Student: What is the target, and where is its site?

Tutor: It is a DUF1428 family protein from Aquibacillus, possibly just one domain. The site spans helices and strands.

Student: The target sequence is: MYTNLYFYLVSSETIDEFMELRHQISDIMLAYGTLEDRVYTTVTEKDSDLHKRFFTILNAEPDEQIILRQTVYRNFSHYVEICEQTKEDDTMKTLTNSVNQLVHGTKMVSASFLCE

The starting nanobody is: DVQLVESGGGLVQPGGSLRLSCAASGRTDSINAMGWFRQAPGKAREFVVAITTNGITRDAVSLEGRFTISRDNAKNTVYLQINSLRPEDTAVYYCASSVLFDLLAMEQGVAIDYWGQGTLVTVSS

In silico complex, binder last:
Amino acid sequence: MYTNLYFYLVSSETIDEFMELRHQISDIMLAYGTLEDRVYTTVTEKDSDLHKRFFTILNAEPDEQIILRQTVYRNFSHYVEICEQTKEDDTMKTLTNSVNQLVHGTKMVSASFLCE
Amino acid sequence: DVQLVESGGGLVQPGGSLRLSCAASGRTDSINAMGWFRQAPGKAREFVVAITTNGITRDAVSLEGRFTISRDNAKNTVYLQINSLRPEDTAVYYCASSVLFDLLAMEQGVAIDYWGQGTLVTVSS
Repeated sequence: MYTNLYFYLVSSETIDEFMELRHQISDIMLAYGTLEDRVYTTVTEKDSDLHKRFFTILNAEPDEQIILRQTVYRNFSHYVEICEQTKEDDTMKTLTNSVNQLVHGTKMVSASFLCE
Repeated sequence: DVQLVESGGGLVQPGGSLRLSCAASGRTDSINAMGWFRQAPGKAREFVVAITTNGITRDAVSLEGRFTISRDNAKNTVYLQINSLRPEDTAVYYCASSVLFDLLAMEQGVAIDYWGQGTLVTVSS
């Protein structure tokens, strides 16, 4: 399986709107055949040393939350197919544009992974 | 349709700098990411750097931060600043654009919509 992880740094002021838009995008991705598209919030236990180091490594501001998005495809070809199909979807374009206006320029990291 | 026109390539000495430009024209309101790839003689095309319209950037870590992208949204133009040029940077540099806000996909060459014709950078003493 081919997996993409995205970490977003989102201000606490905008996080509810961000999550709502991300859930709508996830529903569309699943409808096109993505195996998984899930969005996760951090656990709210802010006193954890592990959370503090994670926020520090990602250079999060005090008012920011870390959101994880996981997408899963059968393989790289399936990933390519879904990207090519969804880029033409007008609702996806509108939602993606709205989400990206909520995220600051250097406030996202991402990578691809294989399940072996 | 979108057209991408690169400029600024040429011959430079090792240790020099160049600034490449890529101007987008046509239906540019559909462009959500632009970036640079390069292809050295006898090698596969490789990702260099990319930027989204909202300023998110991603670069190839192997290039040691010597390549910096910037965007002028009013001109629909991205710039590639190349510093501390080395002979192994000799390549044809290509501009690329995508409708996706996904620089991970762009780095992988996934869902690239348009390519420029390329501009040659030659680094030799």

How should I read the results?

Tutor: The structures are computed, so every effect on binding is a prediction, not a measurement. Numbering runs sequentially along each chain, without an antibody scheme. Changes always refer to the binder, and each variant is compared with the reference, the best design so far.

Student: So if I introduce N54Y, R58K, F101Y and A111R, does binding go down?

Tutor: Yes, it is predicted to drop sharply. In the reference, binder Asn54 and Arg58 in CDR2 hydrogen-bond to target Asn100 and Ser110 respectively, while Phe101 in CDR3 rests against target Thr96 and Asn100. Binder Ala111 only grazes a helix. The larger side chains may not fit, but the variant has no reliable pose to check.

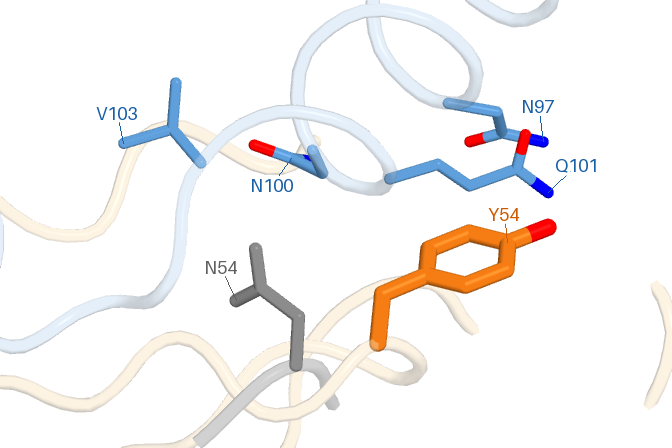
N54Y near target Asn97, Asn100, Gln101 and Val103, with the old side chain gray, the new one orange and target residues blue. Only one of the repeated predictions is pictured each time, with dashes for its possible hydrogen bonds; the text counts only contacts that most of the models share.

Student: Is V99I with D113T a gain or a loss?

Tutor: Seemingly a large loss, as modelled. Both CDR3 residues meet target Lys87, Val99 by packing and Asp113 through a salt bridge. The new pose is uncertain, but neutral threonine cannot keep that charge pairing, which may contribute.

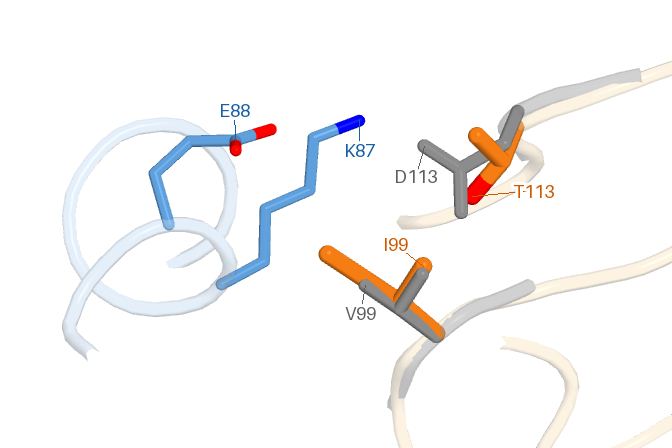
V99I and D113T near target Lys87 and Glu88, with the variant laid onto the reference pose.

Student: Any binding benefit from I56F, R58H, D102I and L104S?

Tutor: None. They are a heavy predicted liability, with no dependable pose. Binder Ile56 originally touches target Met108, Asp102 hydrogen-bonds to target Tyr6, and Leu104 lies across the target's strand residues Asn4, Tyr6, Ser110 and Ala111. Isoleucine cannot make that side-chain bond and serine covers less surface, so several contacts may suffer together.

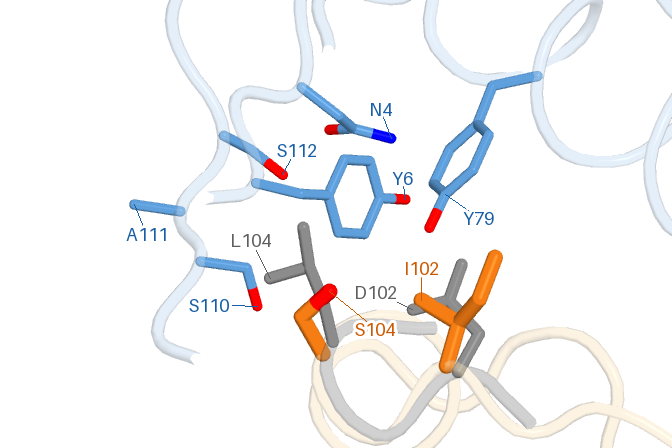
L104S and D102I near target Asn4, Tyr6, Tyr79 and Ser110, with the variant laid onto the reference pose.

Student: If I introduce G55L, R58H and Q108R, does binding go down?

Tutor: Yes, the prediction drops, and the placement becomes doubtful. Binder Gly55 hardly meets the target, but Gln108 hydrogen-bonds to target Tyr2, Tyr79 and Ser112. Glutamine both donates and accepts hydrogen bonds, whereas the longer arginine side chain only donates. That mismatch is one possible cause.

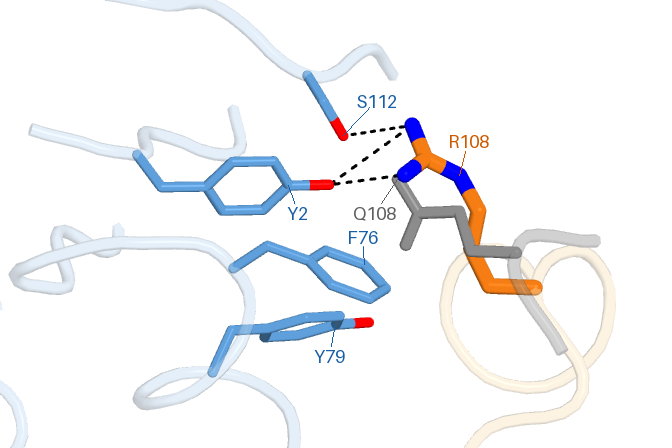
Q108R near target Tyr2, Phe76, Tyr79 and Ser112.

Student: Would you call I56M, V99Y, L104F and D113E a gain or a loss?

Tutor: Seemingly a steep loss in predicted binding. Phenylalanine keeps binder position 104 hydrophobic, and glutamate keeps the charge that pairs with target Lys87, yet no convincing pose emerges. Shape and reach may matter as much as chemical class.

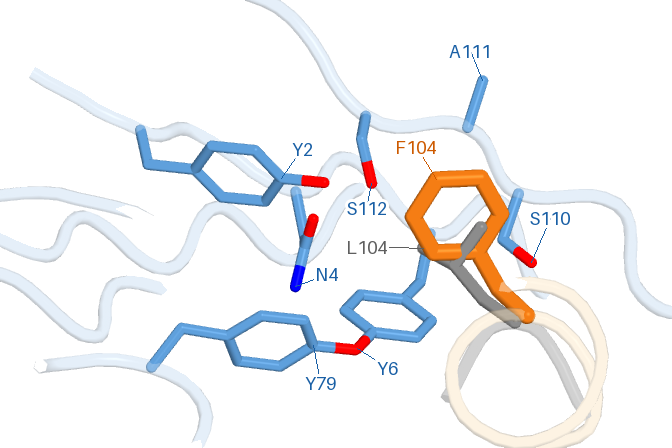
L104F near target Asn4, Tyr6, Ser110 and Ala111, with the variant laid onto the reference pose.

Student: Any benefit from N54S, L104V, A105L and V110I?

Tutor: None; predicted binding is far worse. Binder Val110 sits against target Phe76, Val80 and Cys83, and Ala105 brushes target Tyr79. Enlarging both while shortening Leu104 might spoil the fit of CDR3, though the variant's contacts cannot be trusted.

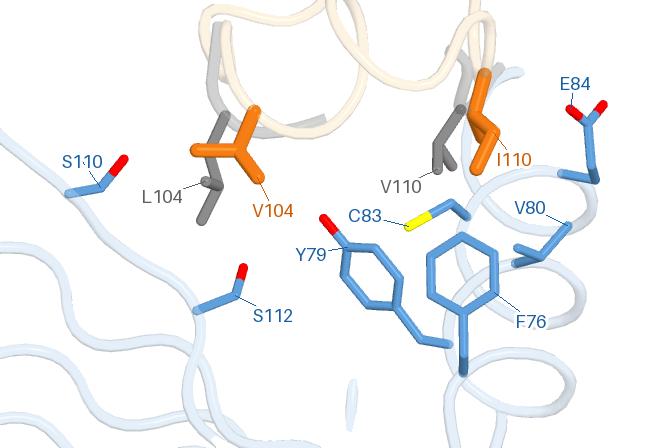
L104V and V110I near target Phe76, Tyr79, Val80, Cys83 and Ser110.

Student: With R58L, L104D and V110I, does binding go down?

Tutor: Yes, it is expected to fall, with the pose unresolved. Leucine cannot reproduce binder Arg58's side-chain bonding to target Ser110. Aspartate also puts a charge where Leu104 covers uncharged strand residues, and burying an unpaired charge is usually costly.

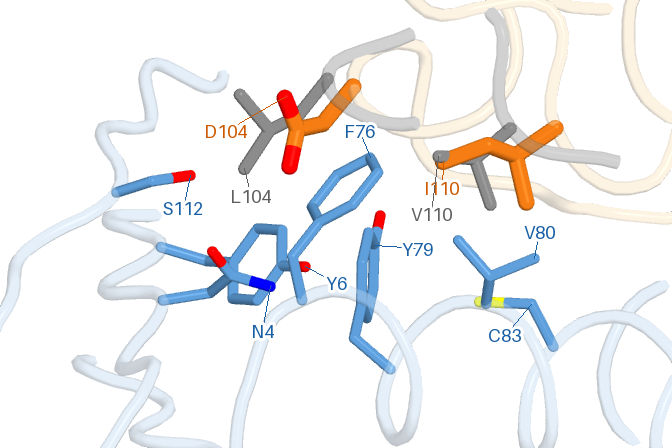
V110I and L104D near target Asn4, Tyr6, Phe76, Val80 and Cys83.

Student: Is Q108Y with A111G a gain or a loss?

Tutor: Seemingly a large computed loss, without a settled pose. A rigid tyrosine may be unable to reach binder Gln108's polar partners. Glycine may also loosen the loop where binder Ala111 skims target Cys83, Glu84 and Lys87.

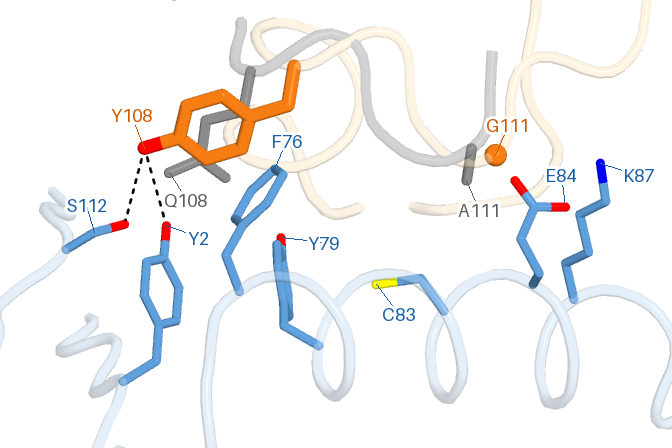
Q108Y and A111G near target Tyr2, Tyr79, Cys83, Lys87 and Ser112.

Student: Any benefit from L104G and A111L?

Tutor: None. They are a severe predicted liability. Glycine removes the side chain covering the target's strands, while leucine adds bulk beside its helix. The model cannot place this variant with confidence, so either could be responsible.

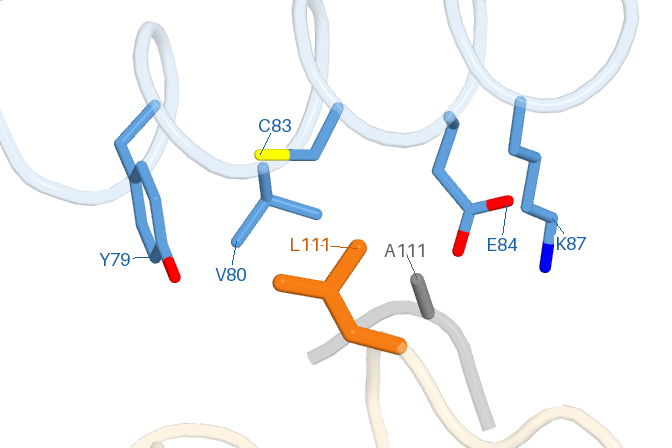
A111L near target Tyr79, Val80, Cys83, Glu84 and Lys87.

Student: If I introduce N54G and L100I, does binding go down?

Tutor: No, it is predicted to go up. Binder Asn54 bonded to target Asn100 through its side chain; Gly54 uses its backbone to bond to target Asn100, His104 and Gly105. Binder Thr52 and Thr53 also gain hydrogen bonds to Asn100. Meanwhile, Ile100 loses leucine's packing on target Cys83 and only brushes Lys87. A closer CDR2 fit plausibly outweighs that. Both changes carry into the new reference.

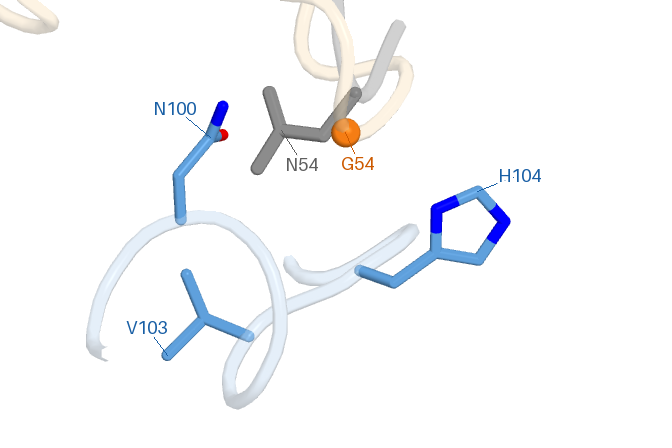
N54G near target Asn100, Val103 and His104.

Student: Are N32F, G55Q, L104G and A111S a gain or a loss?

Tutor: Seemingly a major loss, with no credible predicted pose. Binder Asn32 in CDR1 and Gly55 touch the target only lightly, and binder Ala111 bonds through its backbone to target Glu84. Stripping away Leu104's packing is again a suspect, though added bulk at 32 and 55 could also interfere.

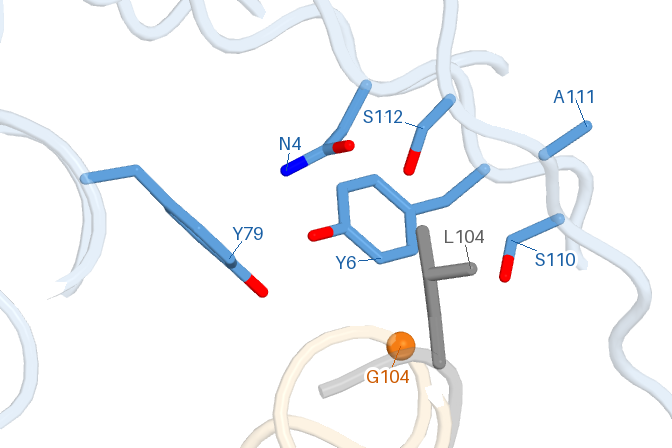
L104G near target Asn4, Tyr6, Ser110 and Ala111.

Student: Any benefit from T52N, G54N, V99L and F101W?

Tutor: Yes, a predicted benefit. Binder Trp101 keeps phenylalanine's contact with target Thr96 and trades Val99 and Asn100 for Lys93, whose long side chain suits a broad ring. Binder Leu99 reaches target Glu88 as well as Lys87. The restored Asn54 gives up glycine's backbone bonds but hydrogen-bonds to target Asn97, while binder positions 52 and 53 lose their bonds to Asn100. No change can be credited alone, and all four enter the reference.

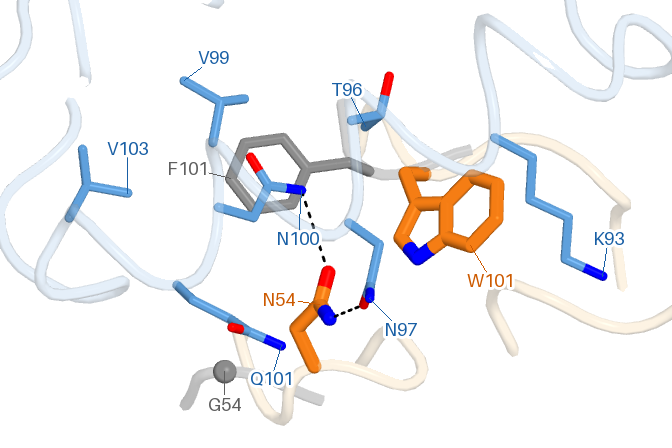
G54N and F101W near target Lys93, Thr96, Asn97 and Asn100.

Student: If I introduce I56T, R58T, A105Y and A111S, does binding go down?

Tutor: Yes, it drops steeply in the prediction, and the pose shifts. Binder Tyr105 gains packing on target Tyr79, Val80 and Cys83, Ser111 bonds to target Glu84 and Lys87, and Thr56 bonds to target Gly105. However, binder position 58 lets go of target Ser110, and Gln108 loses its bonds to target Tyr2 and Tyr79. The new contacts may come at the expense of a better overall fit.

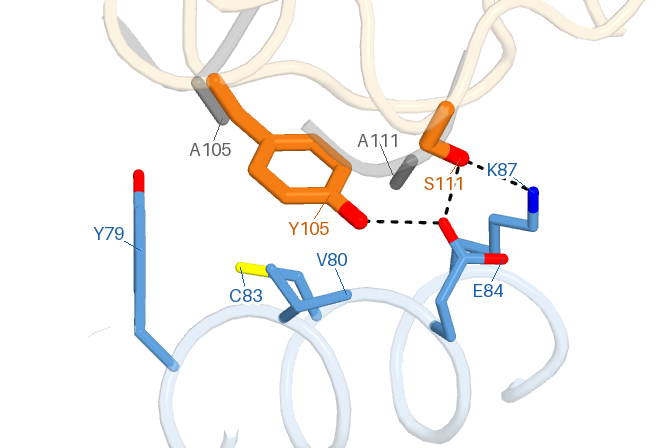
A105Y and A111S near target Tyr79, Val80, Cys83, Glu84 and Lys87.

Student: Would S98T, L99I and L104S be a gain or a loss?

Tutor: Seemingly a large predicted loss, with the placement in doubt. Binder Ser98 has no lasting contact to lose, but Leu99 lies against target Lys87 and Glu88. Branching near the backbone at 98 and 99 could disturb the loop, and serine probably cannot replace Leu104 on the strands.

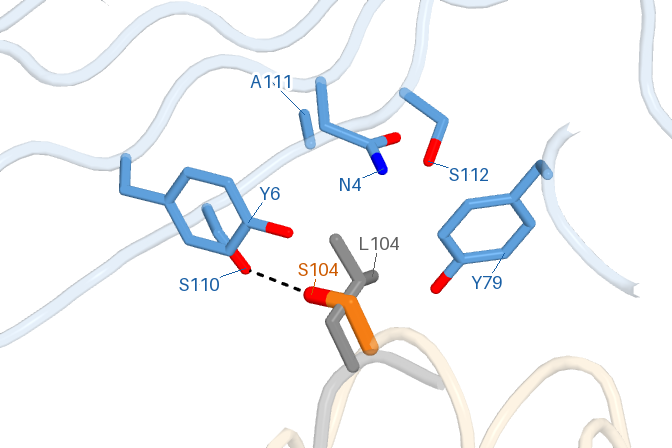
L104S near target Asn4, Tyr6, Ser110 and Ala111.

Student: Any benefit from R58H, L99V and I100P?

Tutor: Yes, predicted binding improves. Binder His58 and Val99 keep no stable target contact, and Gln108 loses its bond to target Tyr2. Pro100 retains the packing on target Lys87, while binder Asn32 gains a bond to that lysine's backbone and Asn52 gains one to target Asn97. Proline may steady CDR3, but the contacts alone don't explain the gain. All three carry forward, so R58H, present in earlier losses, is tolerated here.

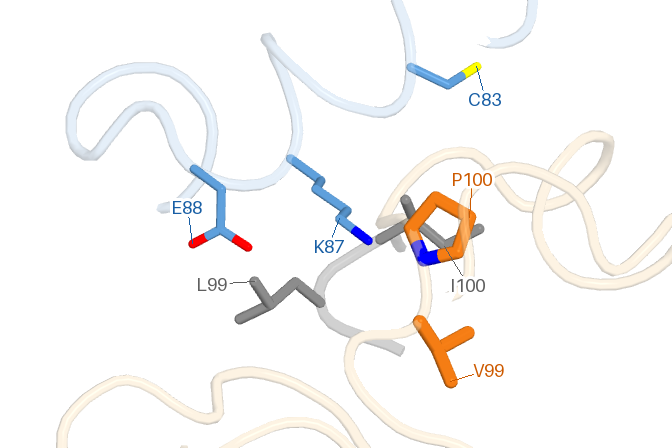
I100P and L99V near target Cys83, Lys87 and Glu88.

Student: With S98Q, P100E, W101E and L104Y, does binding go down?

Tutor: Yes, the modelled drop is large, and the binder sits differently. Its Glu100 leaves target Lys87 for salt bridges with Arg22 and Arg69, and Glu101 moves from target Thr96 to Tyr6, Met108 and Ser110. Tyr104 leaves leucine's patch for target Tyr2 and Phe76, and Gln98 loses serine's backbone bond to Lys87. The new charge pairs apparently cannot repay the lost fit.

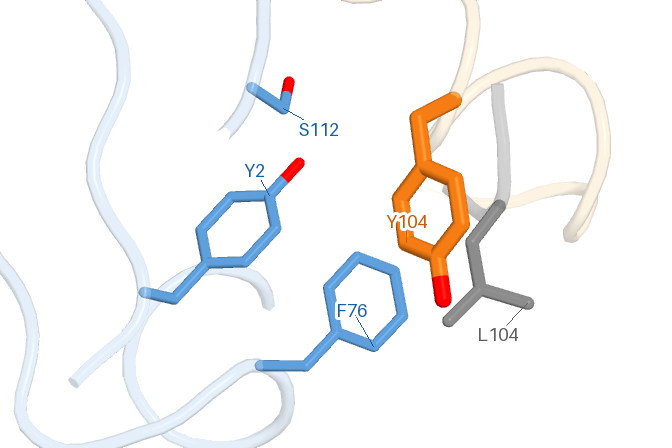
L104Y near target Tyr2, Phe76 and Ser112, with the reference binder laid onto the new pose.

Student: Which design is best overall?

Tutor: The one reached with R58H, L99V and I100P. Its net changes from the start are T52N, R58H, L100P and F101W, and it is predicted to bind far better, with a confidently modelled interface.

Its sequence is: DVQLVESGGGLVQPGGSLRLSCAASGRTDSINAMGWFRQAPGKAREFVVAINTNGITHDAVSLEGRFTISRDNAKNTVYLQINSLRPEDTAVYYCASSVPWDLLAMEQGVAIDYWGQGTLVTVSS

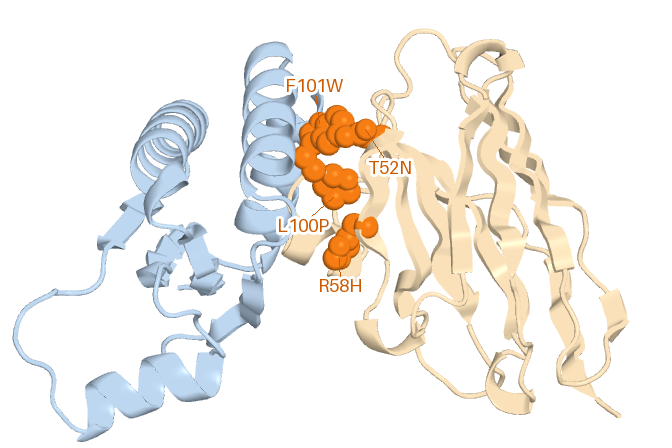
The whole final complex, with the target pale blue, the binder pale orange and side chains that differ from the start as orange spheres.

Student: What does this target want from a binder?

Tutor: The predictions favor a CDR3 that bridges strands and helices. On the strands, that means leucine at binder 104 and an acidic Asp102 to meet target Tyr6 and Arg69. Gln108 supplies an amide for target Tyr79 and Ser112, while compact, nonpolar Ala105, Val110 and Ala111 fit along the helix from target Phe76 to Glu84.

Target Lys87 takes packing from binder Pro100, backbone-mediated bonds and a salt bridge from Asp113, although that aspartate lies near the like-charged target Glu84 and Glu88. The models also favor an aromatic binder Trp101 against target Thr96, and polar Asn32 and Asn52 as hydrogen-bond partners.

They argue against replacing Leu104, Gln108 or Asp113, or crowding positions 105, 110 and 111. Every variant doing so is predicted to bind worse, but each carries several changes, so the cost of any single one remains an inference.